A phenylalanine on a helix of mitochondrial elongation factor Ts (tsfm) from Dictyostelium discoideum offers a binder an aromatic ring in largely polar, charged surroundings. This protein is our target, and the binder is a nanobody. All structures and changes in binding here come from a computer model that predicts interfaces and rates them, and none is measured.

Target sequence: PTELVVQLRKKTQSPVQECKKALQASNNDMDGAIKWLLEKGKATAEKLKSRVSAEGIISVLVDSGSGKAVILEMNSETDFVSRGDIFRNLARDISKATLSNPISGGKLAENGILELDPTQVENIYPIKINITNEDGVAEEMTIKDSIVRIVSKLRENIVIRRASFIQPLNNNNNNSKSYISSYAHDSTSEKKDVGRLGSIVQFEYQGDCNNMNSLKEFANQLAIHIVSNSPSVVTVNDIPSSVLEECKNNNKNPESLYDDMVLYEQSYMYSPDHSVKQYLEILSEKLGIKNLSVKTFRRYAIGETAERV

Starting nanobody: QLQLVESGGGLVQAGGSMRLSCAASGTFSEYAMGWHRQAPGKQRELVARIMSGSTDYDDSVKGRFTISRDNTKNTVYLQMNSLKVEDTAVYYCAAGEYFGYDSLEEYDYWGQGTQVTVSS

Co-folded model of the target and the binder:
């Protein structure tokens, strides 16, 4: 029995008590015990797959060296699970793996950000992931298998809802430089990498920055501004024509949309006498660079746009 | 293999406070730990649960009860304040490698229980 439990646990990665139950139910037959565990795991996953997962976290990660970033929404059934370290660490590990591998499929936006909506998130499932626990031991598996294992342990339906990826600038003119910042609100750590709200922001500029610490500080502050002020577009010209027509049909001034929607027109949270656009211009001069601008951003909040086609 | 021993129960007047302890025979940091109770003639029900980074409470005890853990002592606590006669029950400590709400059968280890009696 002790030897059989050790063998079964090694083969199946199942908890000790489940291995004992499987062997008891199978009269210590190893093949029968393996089948018992598989049937129980399948039954558990089937029972849970239809449950609504409306709680969750937003994970953000920037790889400054490669010029990549990800923002990802992962959902659970309860906030008990989504607040827990097991769930949050899985989201971090998934984000890390998606940055280390090419992403196939998805919708490429005009600004170069790659989007995976709920119909396309399966594109990341074959990606290999290294799961690192508090002991520092890494285990390699697919993202699909990691989710199945954690669903079996946590006994809640867990889904990746959506993800957006900033890619390296593919600029034919090598004069342009990029910087990416991120922020997650309600993060429990100094890392600010998981929370219930999040943003990623890509900046573009030309020339040599004379104070990178100041640029980094501003970039981090703008990521916070985006979380707090909820813009949906960078400039007035980016407002969808359908939104402008709805405004006109309701006899409203289009300028009433600017504070709600347009990042550049918002009062900058950290210098309220300036719009974001004005502050970018001021900062460009102070840093000795040209055309400091926001290339793209994404902001996620738990459940805000979960219902897509 | 994990053994759980509750202590701290007894008789208390309504409005009073009591602290339950659950000592584990080994490391429980990877388990979800919980307190359940069973009143006479009723089914056992979840009161509070805790895992690394998260706690959760039944609505009937929110704001009155606090679950906590000390991993260095392998002990889980339930601080019970503003006790009501309806809180009278045997309180059980439980530990699970699975964290679901749905079934008492999903907890792998149970303590013997400690009686809490709240008098009016």

Residues are numbered sequentially along each chain, without an antibody scheme. The ring belongs to target Phe80, and at the start the nanobody meets it with Arg49, Met51, Ser54 and Asp56 of CDR2. In the same loop, Ser52 hydrogen-bonds to target Asp85, and the backbone of Thr55 to target Arg83. From CDR3, Tyr98 lies against target Pro15, Glu18, Lys153 and Arg155, and Phe99 against target Ile86, Lys153 and Leu154. Each variant is made from, and compared with, the best design so far, which we call the parent sequence.

A32V/L104G/E105Y leaves predicted affinity about the same. In CDR1, Ala32 has no lasting contact, whereas the larger valine reaches target Phe80. CDR3 positions 104 and 105 have no stable partner before or after, and binder Tyr98 loses its packing against target Lys153. A new hydrophobic contact does not guarantee a better design, and the edits are dropped.

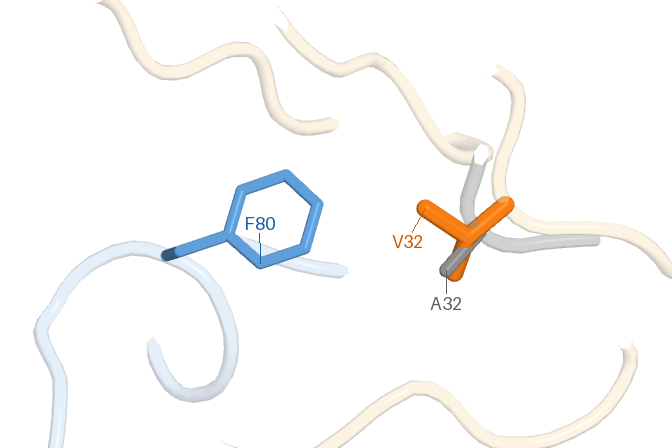
The A32V edit beside target Phe80, with the old side chain in gray, the new one in orange and the target in blue. Throughout, dashed lines are the polar contacts of just the one model drawn; the description keeps to bonds found in a majority of the models.

S52Y/G53D/Y98N is far less likely to bind, by the model. In the parent sequence, Ser52 pairs its backbone with that of target Asp85, Gly53 grazes target residues 83 to 85, and Tyr98 covers a broad patch. The edited nanobody cannot be placed reliably. A bulky ring may crowd the CDR2 turn, an aspartate may repel target Asp85, and asparagine offers less packing surface than tyrosine, but these effects cannot be separated here.

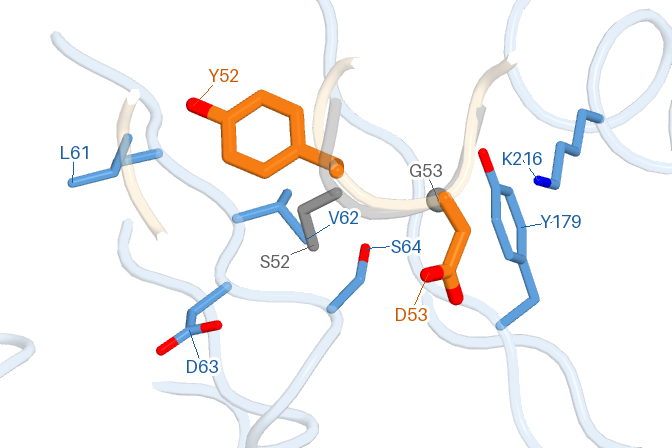
S52Y/G53D, with the old binder laid onto the new pose, near target residues including Asp63, Tyr179 and Lys216.

With Y107W alone, predicted affinity is much lower. Binder Tyr107 makes no persistent contact with the target, yet with tryptophan there the model finds no convincing way to dock the nanobody. The contacts do not explain this. One possibility is that the larger ring disturbs the shape of CDR3.

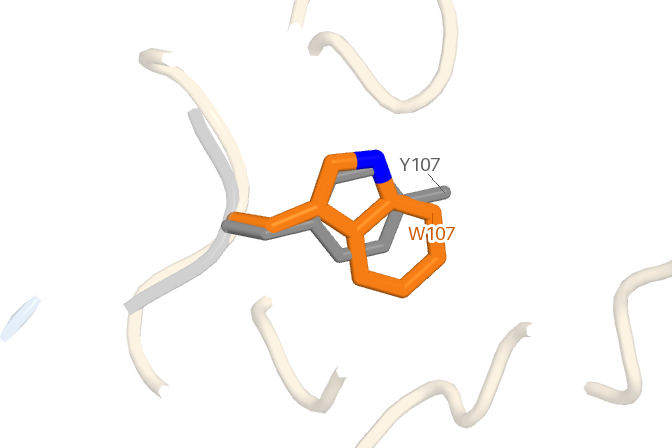
Y107W, with the old binder laid onto the new pose and no target residue near enough to draw.

S52N/D108N sharply lowers predicted affinity. Before the edits, binder Ser52 is hydrogen-bonded to target Asp85, while binder Asp108 only brushes target Gln17. Afterwards the binding geometry is uncertain. Asparagine can form hydrogen bonds too, but may be too large where two backbones approach so closely. Position 52 is the natural suspect, although Y107W warns us against dismissing a peripheral CDR3 edit.

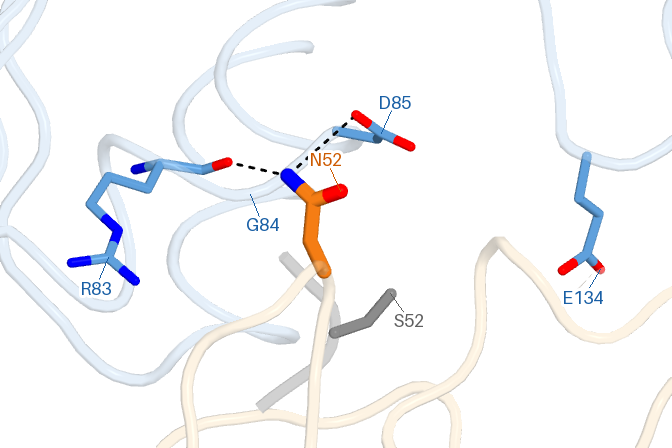
S52N among target Arg83, Gly84, Asp85 and Glu134.

A32V by itself is about as likely to bind as the parent sequence, by the model. The valine again touches target Phe80, and binder Glu97 picks up packing against target Val16. These additions seem to contribute little, so the starting nanobody remains the parent sequence.

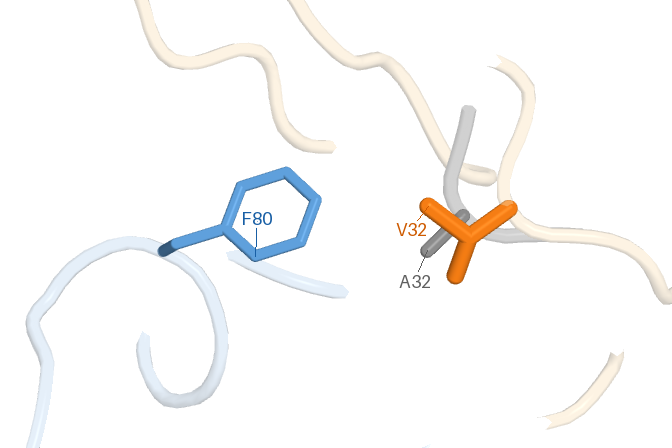
The single edit A32V next to target Phe80.

For M51F/L104G/E105W, predicted affinity is slightly higher. The nanobody shifts on the target: where Met51 lay against target Phe80 and Val81, Phe51 rests on target Lys153 and Leu154. Binder Trp105 reaches target Phe80, which the glutamate did not, and Tyr98 also moves onto that ring. Position 104 still has no regular partner. Binder Glu30 gains a salt bridge to target Lys153, while Arg49 leaves target Phe80 and Ser52 gives up some of its contact with target Asp85.

Aromatic side chains plausibly cover this hydrophobic patch better, though no single edit can take the credit. All three pass into the new parent sequence.

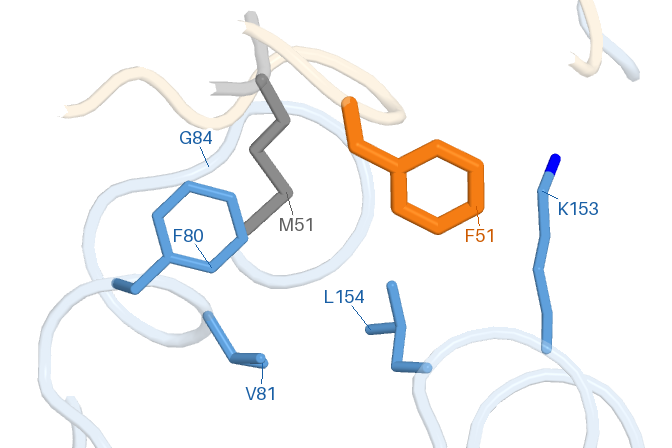
M51F with target Phe80, Val81, Gly84, Lys153 and Leu154.

Y98V/Y101F makes binding less likely, by the model. Binder Tyr98 spans target Phe80, Leu154 and Arg155, but valine keeps only Phe80. Binder Tyr101 touches target Thr78 and Phe80, but phenylalanine keeps only Thr78. The nanobody also moves, taking Trp105 off target Phe80 as Arg49 returns to it. The likely cost is thinner aromatic cover on the patch, with valine too short to bridge it. Neither edit is kept.

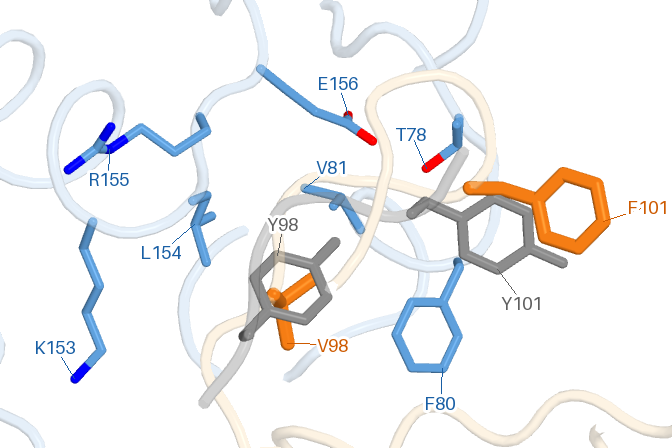
Y98V/Y101F facing target residues including Thr78, Phe80, Leu154 and Arg155.

Y98F/F99M raises predicted affinity. Binder Phe98 holds on to target Phe80 and Leu154, though it no longer packs against Arg155. At position 99, methionine only skims target Arg155, as phenylalanine did. In CDR2, Ser52 gains a hydrogen bond to the backbone of target Asp85, and Ser54 gains a hydrogen bond and packing with target Arg83. Binder Glu30 loses its salt bridge to target Lys153.

Keeping a ring at 98 while trimming its hydroxyl, or making 99 more flexible, may let CDR2 settle more closely. Both edits join the parent sequence.

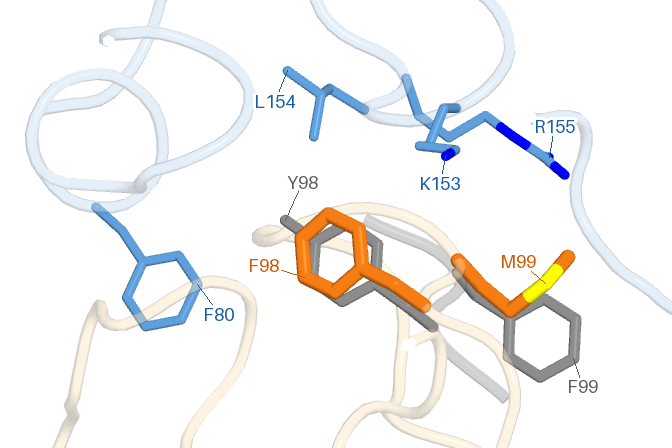
Y98F/F99M alongside target Phe80, Lys153, Leu154 and Arg155.

After A32V/F51Y, predicted affinity hardly moves. Binder Phe51 now sits against target Phe80, Ile86 and Leu154, and tyrosine retains all but Ile86. In this pose neither alanine nor valine at 32 engages the target. Binder Ser29 and Glu30 gain hydrogen bonds to target Asn133, while Ser54 loses its bond to target Arg83. Gains and losses may cancel, and the parent sequence stands.

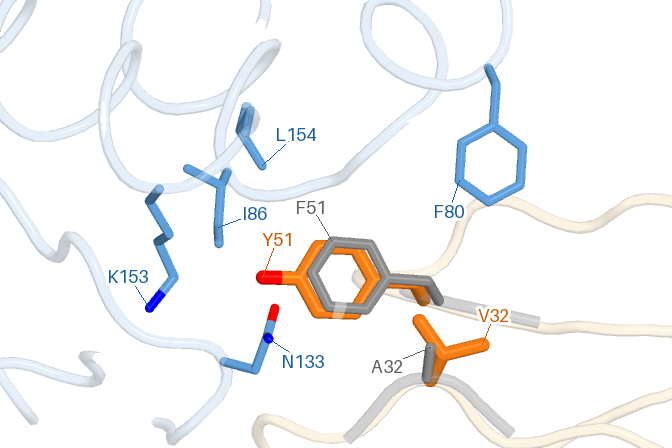
A32V/F51Y with target Phe80, Ile86, Asn133, Lys153 and Leu154.

T55E makes the nanobody neither more nor less likely to bind, by the model. Threonine and glutamate both hydrogen-bond to target Arg83 through their backbone, which probably explains the tolerance. The new carboxylate forms no salt bridge with that arginine, so nearby opposite charges need not pair. Threonine stays.

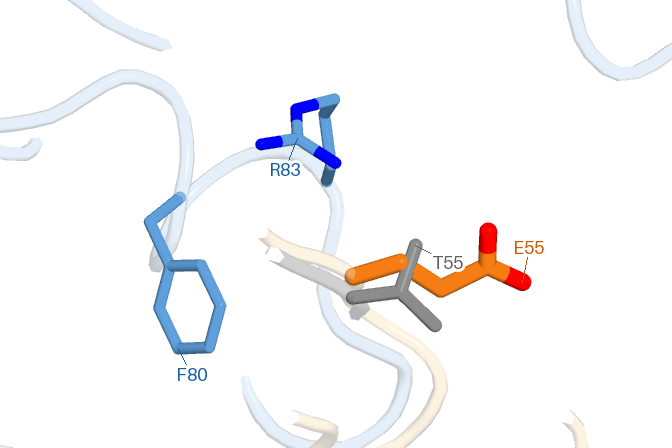
T55E near target Phe80 and Arg83.

A32V, tried alone on the current parent sequence, gives essentially unchanged predicted affinity. Neither side chain holds a contact with the target. Nearby, binder Ser29 gains a hydrogen bond to target Glu134, and Glu30 trades packing on target Arg9 for contacts with Gln13 and Lys153. This edge of CDR1 appears to have several nearly equivalent arrangements, and the edit is set aside.

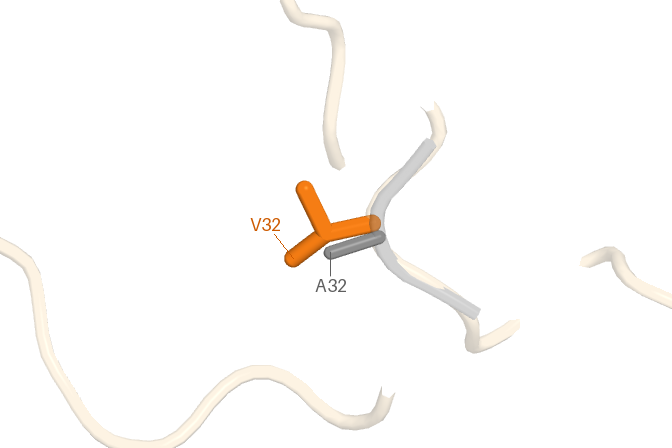
A32V, with no target residue close enough to show.

D102N is slightly more likely to bind, by the model. Binder Asp102 has no consistent contact, and asparagine makes only a glancing one with target Thr78. So light a touch explains little, although removing a negative charge could make it easier for the loop to lie near the target. The edit enters the parent sequence.

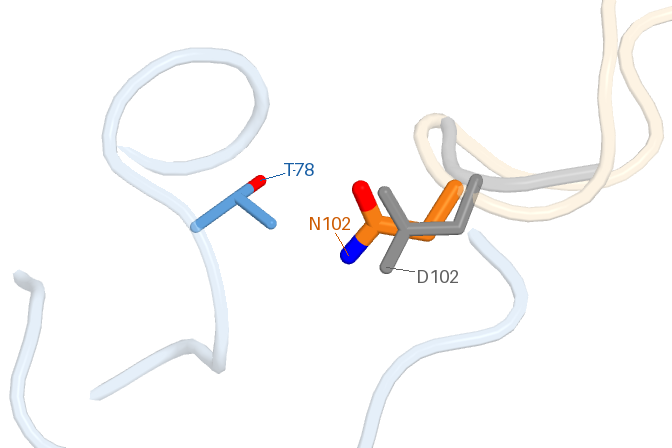
D102N beside target Thr78.

With F98Y/N102D/Y107F, predicted affinity stays about level. Either ring at 98 packs against target Phe80 and Leu154, Asp102 loses the faint contact with target Thr78, and position 107 remains without a steady partner. Binder Glu30 switches its salt bridge from target Arg9 to Lys153. Two accepted edits are reversed at no evident cost, which suggests that their individual effects are small, unless Y107F compensates. The parent sequence is retained.

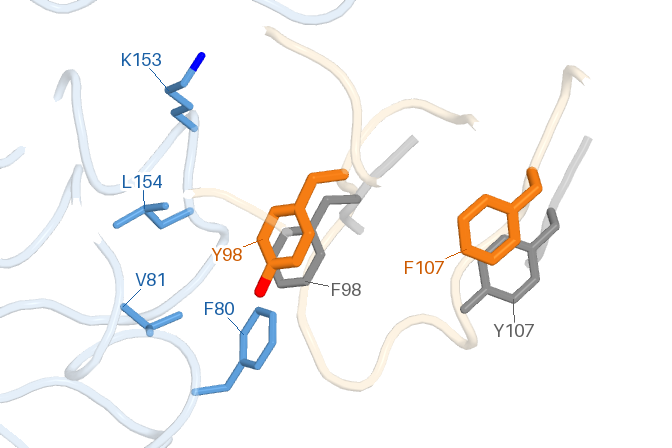
F98Y/Y107F with target Phe80, Val81, Lys153 and Leu154.

S52K is much less likely to bind, by the model. Binder Ser52 hydrogen-bonds to the backbone of target Asp85 and Ile86 and nestles against Ile86. With lysine, the nanobody adopts a different pose, in which the new positive charge lies near target Lys192. The long side chain probably cannot fit where serine does, and this single edit shows that changing position 52 is enough to upset the modelled interface.

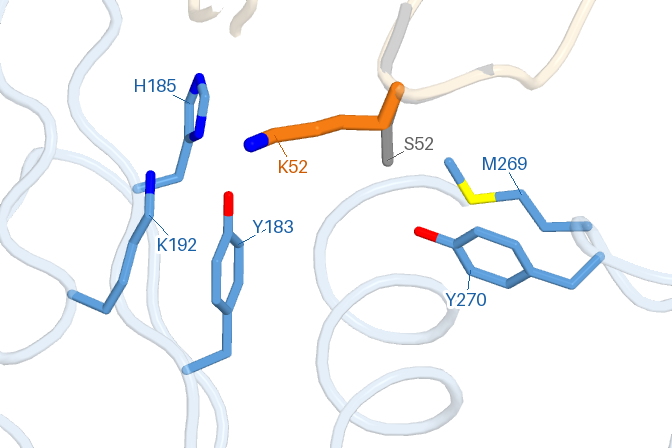
S52K, with the old binder laid onto the new pose, near target Tyr183, His185, Lys192, Met269 and Tyr270.

The best design overall carries M51F/Y98F/F99M/D102N/L104G/E105W. Its predicted affinity is far higher than that of the starting nanobody, and the model is moderately confident of its interface.

Final nanobody: QLQLVESGGGLVQAGGSMRLSCAASGTFSEYAMGWHRQAPGKQRELVARIFSGSTDYDDSVKGRFTISRDNTKNTVYLQMNSLKVEDTAVYYCAAGEFMGYNSGWEYDYWGQGTQVTVSS

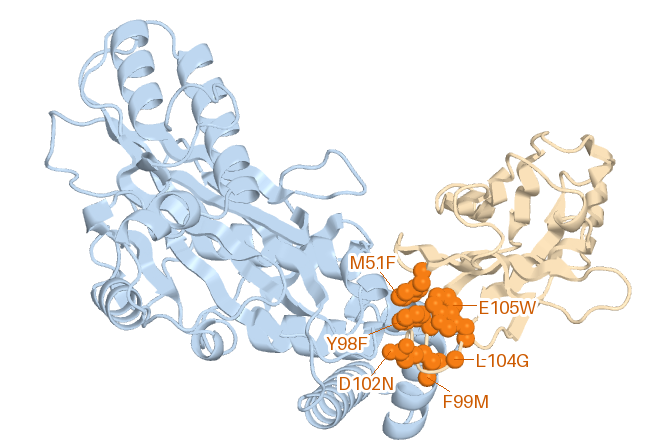
The whole final complex, with the target in pale blue, the binder in pale orange and the side chains that differ from the start as orange spheres.

Against this target, the predictions favor aromatic cover for Phe80 and its hydrophobic neighbors Ile86 and Leu154. Binder Phe51, Phe98, Tyr101 and Trp105 supply it, and tyrosine appears acceptable at 51 and 98. They also favor small polar residues in CDR2, with Ser52 bonded to the backbone of target Asp85 and Ile86, and Ser54 and the backbone of residue 55 holding target Arg83. At the rim, binder Glu30 pairs with target Arg9 and Met99 rests on target Arg155, while neutral Asn102 brings at most a small predicted benefit.

The predictions argue against a larger side chain at 52, tryptophan at 107, and the pairing of valine at 98 with phenylalanine at 101. Valine at 32 and glutamate at 55 are tolerated, but add nothing to predicted affinity.